Biochemist: The target is an MmcQ/YjbR family DNA-binding protein from Alphaproteobacteria: MIKPEKLRAEALKLPHALERPHFDWASFRVDAQKGKIFATLPPHHEFSNVFLTPDEQRMLCAAEPRIFFPVPNKWGEKGATSIRLAACDLATLRSALVMSWRHAAPVQLHALLPGK

The starting antibody Fv, numbered sequentially along each chain, is: VH: EVQLVESGGGLVQPGGSLRLSCAASGFSFEYYDMNWVRQAPGKGLEWVGEIETYNDDYTTHYAESVKGRFTISRDDSKNSLYLQMNSLKTEDTAVYYCARGEPFFGVDSSRYGETYPWGQGTTVTVSS VL: DIVMTQTPLSLSVTPGQPASISCKSSQSLDWKGRVTFLNWVLQKPGQSPQRLIYEASNRVSGVPDRFSGSGSGTDFTLKISRVEAEDVGVYYCMQDRGGYTFGQGTKLEIK

Predicted complex (target, then binder):
């Protein structure tokens, strides 16, 4: 089980991560030129959203259908994927956040990710 | 409390130009695709085009009838959507609406409670 | 481009009677059985359009239950079980899978 506070903390550990609240939502973006949003956190749901490729989404949703599901709109068709925080563990959360962060960050910043 | 207010309509001659604006309030504008839709007098609704969010690099798409003549832009810091119309033709005469599209992700509760907000429209008349 | 075709283009209905409007799309509007990109929109006289149905069959909050949507793939139907005077206007099907495309509209009038 991942609490919303833990998700926020993990997202903000990523290089150049910046939280932007909008009404009762939060977004997490890469604070760099052409940096994009890599995660969102709705206020009333036990879900966090990440931006994956359609292939990554298909793979994760097939492997861990209790945890991952496509966002139910056109963004889901493009790869936006929800993480069910109650069913998620920390290792899985970190992996998904890094996957999304890599798509949001300029390639020059990828070397800043911790080794492994 | 979601509001979309179009402005900038008026009378223009064929071949002329006009710029429409749409001021948005009551929602997190940057999360939503935005659309222009028009309605010629006595006719049905016709999609003009869309602009996606910055996460898709503000990608635009246009109806064939306006490609090359119309340009959609947005300014997320001002919650504003724009339509630049060049080389206007008499068949461009219409009421122009701005319309909020789908949120880019994670805004599922707003889908259920919304009537798909549209502005009141601004009238463009192209006549010699 | 996805083409949306509505039938009929005009309906004249006695109050209390049912109405049915058909919409066909040139391409499937289903995505992996999870989302259907079909909407029904009503424009009442003198008003801006308003959405009635999303994802083919879900009523927008506040829309009376006499309105129902059905269908999948390329074939969709809007039904009004008992037409009331306030239901007059033009009904459009609209796809939102790629851009927005409207059907031609069906004008509903009271007889």
């Amino acid at each position: 089980m991942i609490k919303p506070e833990k998700l926020r903390a993990e997202a903000l550990k990523l290089p150049h991560a910046l939280e932007r609240p909008h009404f009762d939502w939060a977004s997490f973006r890469v604070d760099a030129q052409k940096g994009k949003i890599f995660a969102t956190l709705p206020p009333h749901h036990e879900f966090s959203n990440v931006f994956l490729t359609p292939d990554e989404q298909r793979m994760l949703c097939a492997a861990e259908p209790r945890i991952f599901f496509p966002v139910p709109n056109k963004w889901g068709e493009k790869g936006a994927t929800s993480i069910r925080l109650a069913a998620c563990d920390l290792a899985t959360l970190r992996s998904a956040l890094v996957m999304s962060w890599r798509h949001a960050a300029p390639v020059q910043l990828h070397a800043l990710l911790p080794g492994k | 409390e979601v509001q979309l207010v179009e402005s900038g309509g008026g009378l223009v001659q064929p071949g002329g130009s006009l710029r429409l604006s749409c001021a948005a309030s009551g929602f997190s504008f940057e999360y939503y695709d935005m659309n222009w839709v028009r309605q010629a007098p006595g006719k049905g609704l016709e999609w003009v085009g869309e602009i996606e969010t910055y996460n898709d690099d503000y990608t635009t798409h246009y109806a064939e009838s306006v490609k090359g003549r119309f340009t959609i832009s947005r300014d997320d810091s001002k919650n504003s959507l724009y339509l630049q119309m060049n080389s206007l033709k008499t068949e461009d005469t219409a009421v122009y609406y701005c319309a909020r599209g789908e949120p880019f992700f994670g805004v599922d509760s707003s889908r259920y409670g919304e009537t798909y907000p549209w502005g009141q429209g601004t009238t463009v008349t192209v006549s010699s | 481009d996805i083409v949306m075709t509505q039938t009929p283009l005009s309906l004249s209905v006695t109050p209390g009677q049912p109405a049915s409007i058909s919409c066909k799309s040139s391409q499937s509007l289903d995505w992996k059985g999870r989302v259907t990109f079909l909407n029904w929109v009503l424009q009442k006289p003198g008003q801006s359009p308003q959405r009635l149905i999303y994802e083919a069959s879900n009523r927008v909050s506040g829309v009376p239950d006499r309105f129902s949507g059905s269908g999948s793939g390329t074939d969709f139907t809007l039904k009004i079980s008992r037409v009331e005077a306030e239901d007059v206007g033009v009904y459009y099907c609209m796809q939102d899978r790629g851009g927005y495309t409207f059907g031609q509209g069906t004008k509903l009038e009271i007889k």

Every structure and binding outcome here comes from computation, not experiment.

What happens with phenylalanine in place of VH Asp57 and methionine in place of VH Phe105?

Structural biologist: Predicted affinity falls, so the starting design remains our reference. VH Asp57 normally forms a salt bridge with target Lys36, while VH Phe105 rests against a patch including target Phe51, Val71 and Trp75. The variant cannot be placed reliably, and either edit could be responsible.

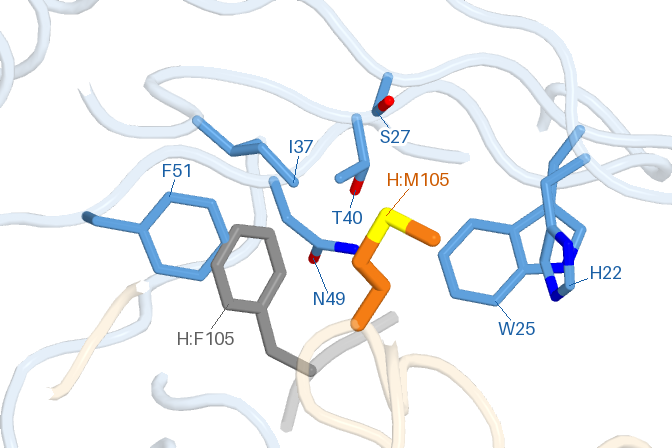
Methionine (orange) in place of VH Phe105 (gray), with target residues including Thr40, Asn49 and Phe51 in blue. These views use one predicted model apiece and draw its polar contacts as dashes; the text counts only contacts that most of the models share.

Biochemist: And leucine in place of VH Thr53?

Structural biologist: That is expected to reduce affinity sharply. The threonine only grazes target Trp75. Leucine might crowd the site or disturb its own loop, but without a trustworthy pose that is conjecture.

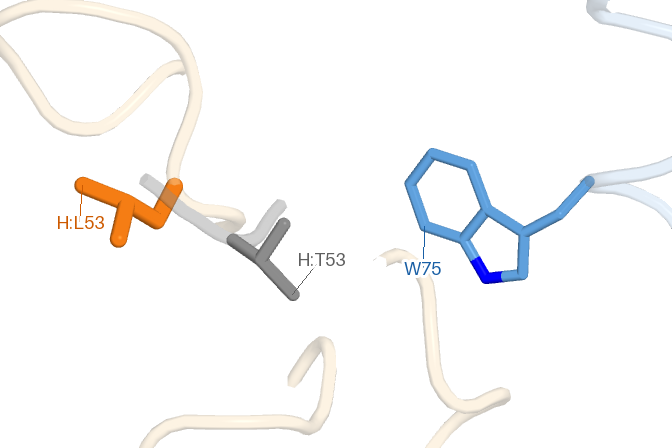
Leucine in place of VH Thr53, overlaid on the reference pose beside target Trp75.

Biochemist: What about arginine in place of VH Glu50?

Structural biologist: Predicted affinity holds steady, and the reference stays. A salt bridge to target Lys74 gives way to neighbouring positive charges. New contacts, including VH Pro103 against target Phe23, may compensate.

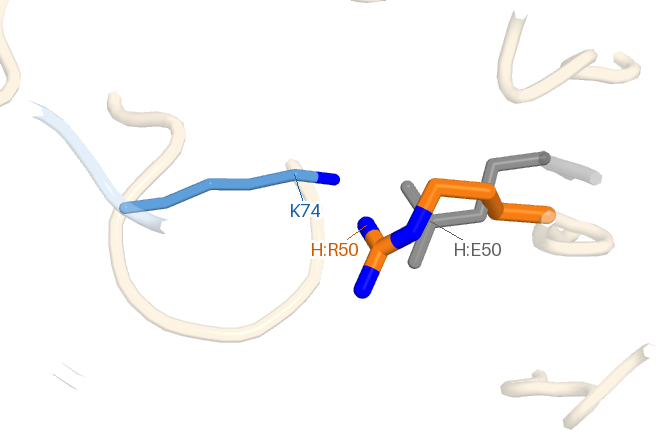
Arginine in place of VH Glu50, near target Lys74.

Biochemist: How does histidine in place of VL Arg97 fare?

Structural biologist: Modelled binding is about the same, so arginine stays. Histidine trades the salt bridge with target Glu77 for a hydrogen bond and packing, apparently an adequate substitute.

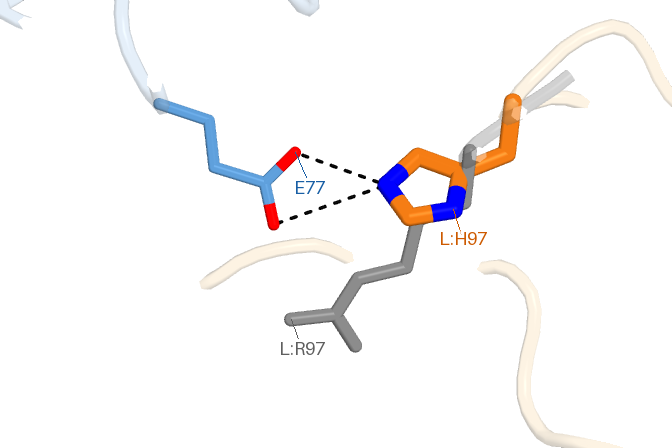
Histidine in place of VL Arg97, near target Glu77.

Biochemist: And tyrosine in place of VL Phe37?

Structural biologist: Predicted affinity rises sharply, making this the new reference. The ring still lies against target Lys74 and Glu77, and the residue now hydrogen-bonds to Glu77. The added hydroxyl probably suits this polar surface, though new hydrogen bonds from VH Tyr31 to target Arg29 and the Pro21 backbone may contribute.

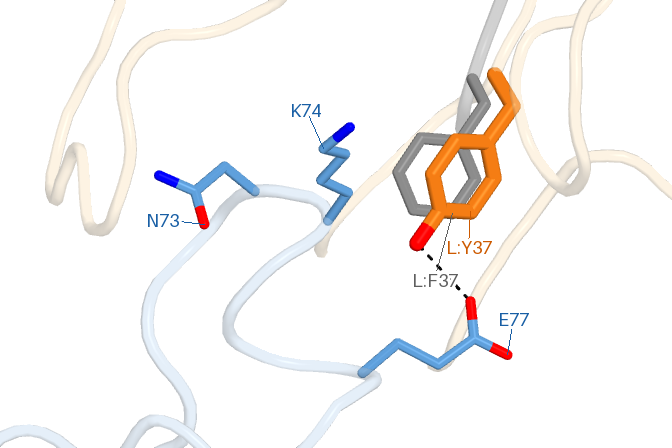
Tyrosine in place of VL Phe37, with target Asn73, Lys74 and Glu77.

Biochemist: What of glutamine in place of VH Glu30, together with glutamate in place of VH Val107?

Structural biologist: Expected affinity hardly moves, and neither is kept. Neither residue at VH position 30 has a stable target partner here. At VH position 107, glutamate leans on target Trp25 as valine does, perhaps through its methylene groups.

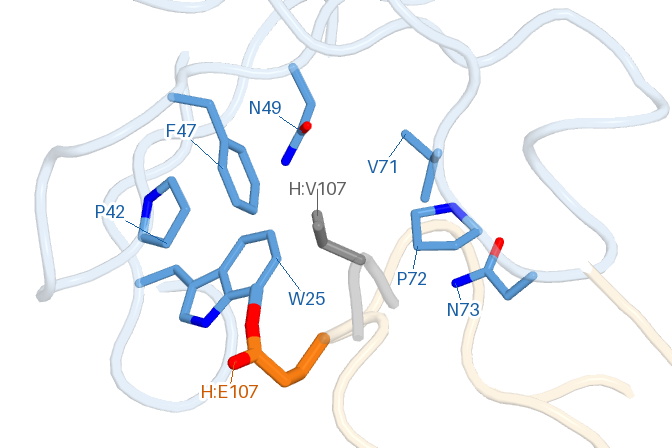
Glutamate in place of VH Val107, with target residues including Trp25, Pro42 and Asn73.

Biochemist: What does asparagine in place of VH Phe104 do?

Structural biologist: It leaves predicted affinity about level, so phenylalanine stays. The ring's packing against target Ile37, Phe51 and Trp75 largely disappears, while VH Val107 gains a backbone hydrogen bond to target Asn73. The contacts don't readily explain why losing so much is tolerated.

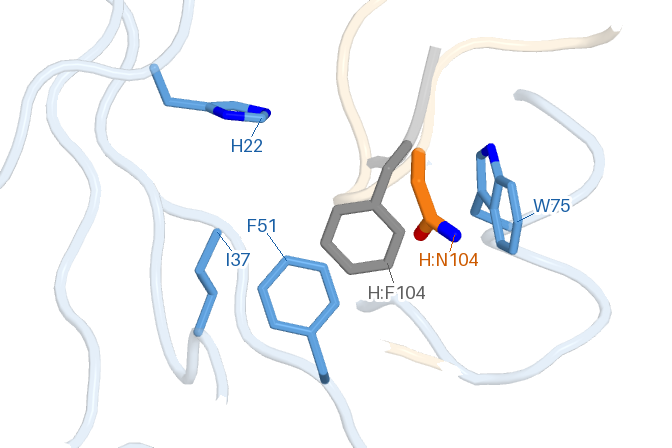
Asparagine in place of VH Phe104, with target His22, Ile37, Phe51 and Trp75.

Biochemist: And proline in place of VH Phe105?

Structural biologist: This is predicted to boost binding and becomes the reference. Proline keeps contact with target Asn49 and Phe51, exchanges Val50 and Ala80 for Val71 and Trp75, and makes a backbone hydrogen bond to Thr40. Its constrained ring may hold CDR-H3 in a shape that fits this largely nonpolar patch. Elsewhere, VH Glu30 gains a salt bridge with target Arg20.

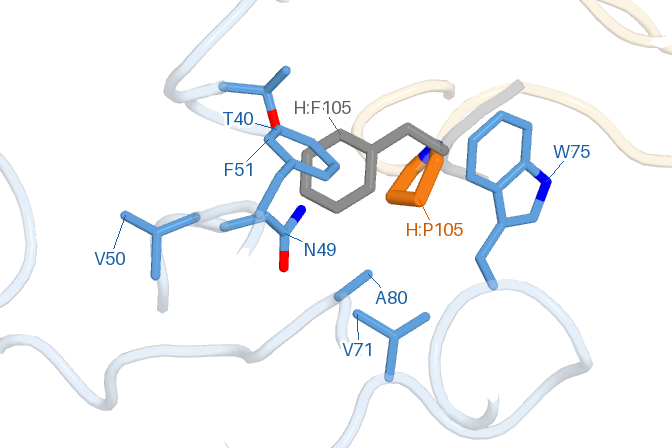
Proline in place of VH Phe105, with target residues including Thr40, Phe51, Val71 and Trp75.

Biochemist: How about lysine in place of VH Asp56, plus phenylalanine in place of VH Pro103?

Structural biologist: Predicted affinity falls steeply. Lysine still touches target Trp75 but forfeits the salt bridge to Lys78. Phenylalanine preserves the backbone hydrogen bond to target Trp75 and adds contact with His22. Either an unwelcome positive charge or a less constrained CDR-H3 could be the cause.

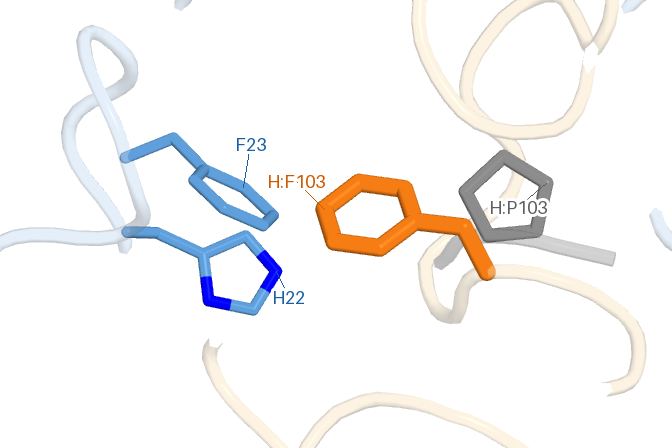
Phenylalanine in place of VH Pro103, with target His22 and Phe23.

Biochemist: What follows from aspartate in place of VL Tyr37?

Structural biologist: It is predicted to diminish binding. In the reference, tyrosine lies along target Asn73, Lys74 and Glu77, hydrogen-bonding to the backbone of the first two and to Glu77. Aspartate makes no lasting contact, probably because it is too short and shares the glutamate's charge.

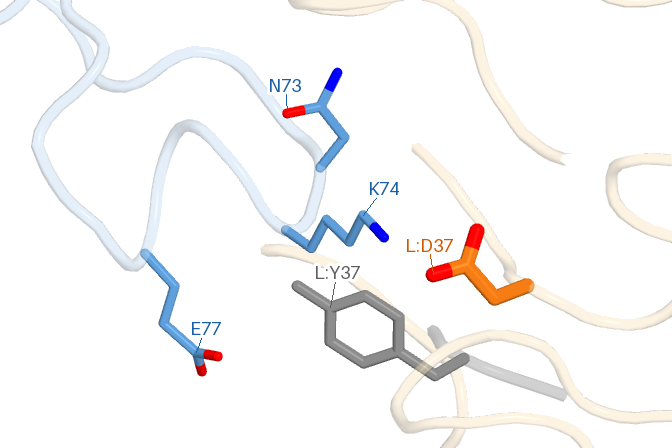
Aspartate in place of VL Tyr37, with target Asn73, Lys74 and Glu77.

Biochemist: And leucine in place of VH Tyr54?

Structural biologist: Computed affinity is much the same, so the reference stands. Tyrosine sits against target Lys34 and Lys36 and hydrogen-bonds to the Gly35 backbone, whereas leucine just brushes that loop. Those contacts may matter little, or a new salt bridge from VH Glu30 to target Arg29 may offset them.

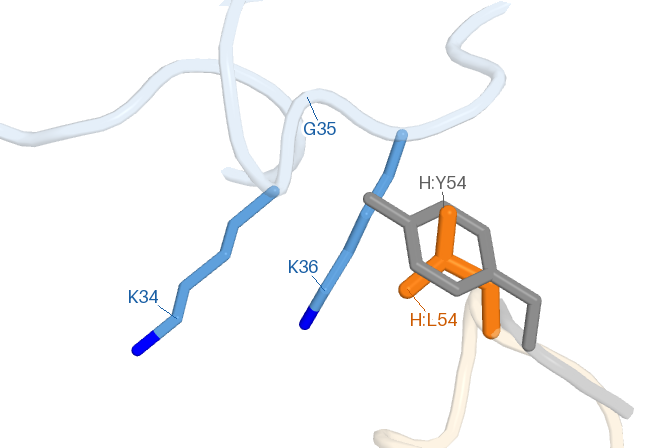
Leucine in place of VH Tyr54, with target Lys34, Gly35 and Lys36.

Biochemist: What about glycine in place of VH Asp56, with leucine in place of VL Arg34?

Structural biologist: The pair is expected to enhance affinity, and both enter the reference. Glycine gives up the salt bridge to target Lys78 and most contact with Trp75. Leucine covers target Pro70 and Pro72 as arginine does, and may better suit their nonpolar rings. VH Glu102 also gains a hydrogen bond to target Asn73. Neither edit can take the credit alone.

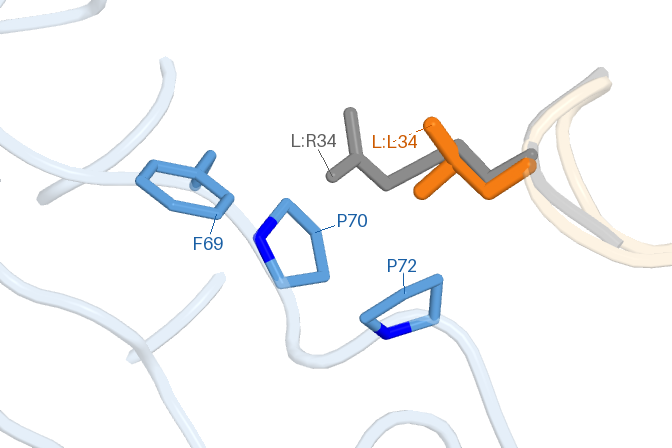
Leucine in place of VL Arg34, with target Phe69, Pro70 and Pro72.

Biochemist: And valine in place of VL Leu34?

Structural biologist: Predicted affinity is essentially unchanged, and leucine stays. Valine also reaches target Pro70 and Pro72, suggesting that either aliphatic side chain serves.

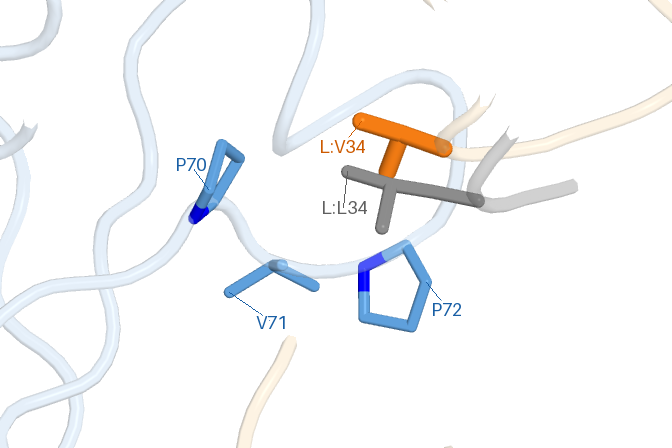
Valine in place of VL Leu34, with target Pro70, Val71 and Pro72.

Biochemist: How does glycine in place of VH Glu102 fare?

Structural biologist: It is expected to reduce affinity. The hydrogen bond and packing with target Asn73 vanish, and glycine scarcely reaches Lys74. The binder also shifts, with target Lys74 switching partners from VH Glu50 to VH Asp33. VH Glu102 may anchor the pose, although glycine could also loosen the loop.

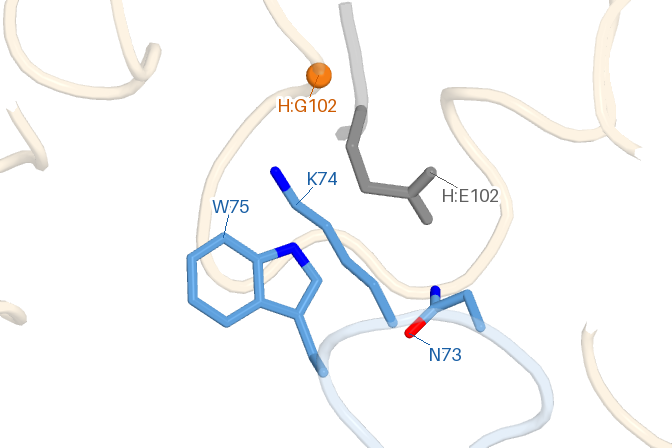
Glycine in place of VH Glu102, with target Asn73, Lys74 and Trp75.

Biochemist: What happens with aspartate in place of VH Glu30?

Structural biologist: Modelled affinity stays level, so glutamate remains. The shorter acid preserves the salt bridge to target Arg20, which seems to accept either length.

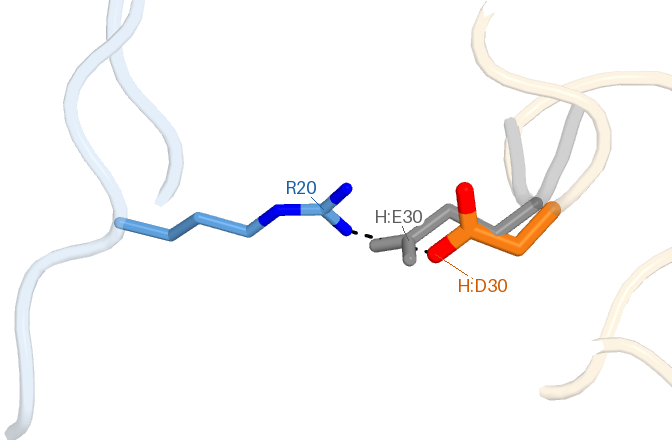
Aspartate in place of VH Glu30, near target Arg20.

Biochemist: And arginine in place of VH Tyr31?

Structural biologist: That is predicted to diminish binding greatly. Tyrosine hydrogen-bonds to target His22 and nestles among His22, Trp25 and Ile37, while arginine retains only Trp25. CDR-H2 loses contacts too, including the salt bridge from VH Asp57 to target Lys36. A flexible, charged chain probably cannot fill the ring's place.

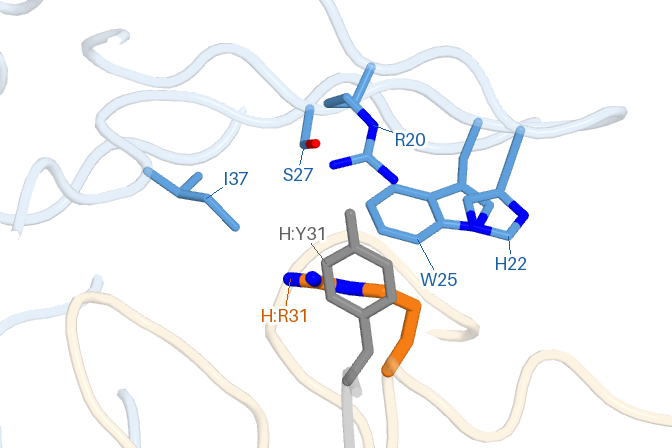
Arginine in place of VH Tyr31, with target residues including His22, Trp25 and Ile37.

Biochemist: Which variant is best overall?

Structural biologist: The one carrying VH Gly56, VH Pro105, VL Leu34 and VL Tyr37. Its interface is confidently modelled, and its predicted affinity is far above that of the starting design.

Its sequence is: VH: EVQLVESGGGLVQPGGSLRLSCAASGFSFEYYDMNWVRQAPGKGLEWVGEIETYNGDYTTHYAESVKGRFTISRDDSKNSLYLQMNSLKTEDTAVYYCARGEPFPGVDSSRYGETYPWGQGTTVTVSS VL: DIVMTQTPLSLSVTPGQPASISCKSSQSLDWKGLVTYLNWVLQKPGQSPQRLIYEASNRVSGVPDRFSGSGSGTDFTLKISRVEAEDVGVYYCMQDRGGYTFGQGTKLEIK

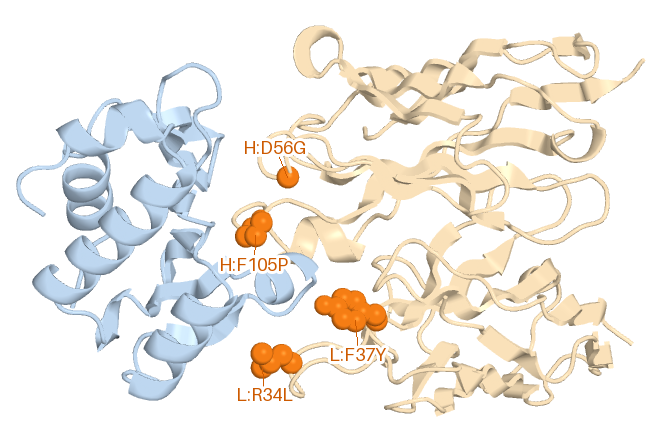
The whole final complex, with the target pale blue, the binder pale orange and side chains that differ from the start as orange spheres.

Biochemist: So what does this target want from a binder?

Structural biologist: The predictions favor tyrosines that both pack and hydrogen-bond: VL Tyr37 against target Asn73, Lys74 and Glu77, and VH Tyr31 against target His22, Trp25 and Ile37. In CDR-H3, they favor compact VH Pro105 on target Phe51, Val71 and Trp75, with VH Glu102 reaching target Asn73. An aliphatic residue at VL position 34 suits target Pro70 and Pro72, though its advantage appears only alongside VH Gly56.

They disfavor aspartate at VL position 37, and in VH, arginine at 31, leucine at 53 and glycine at 102. The VH pairs Phe57 with Met105 and Lys56 with Phe103 also lower predicted affinity. VH positions 30, 50, 54, 104 and 107 and VL position 97 tolerate the edits tried, so a salt bridge or packed ring in a model is not necessarily essential.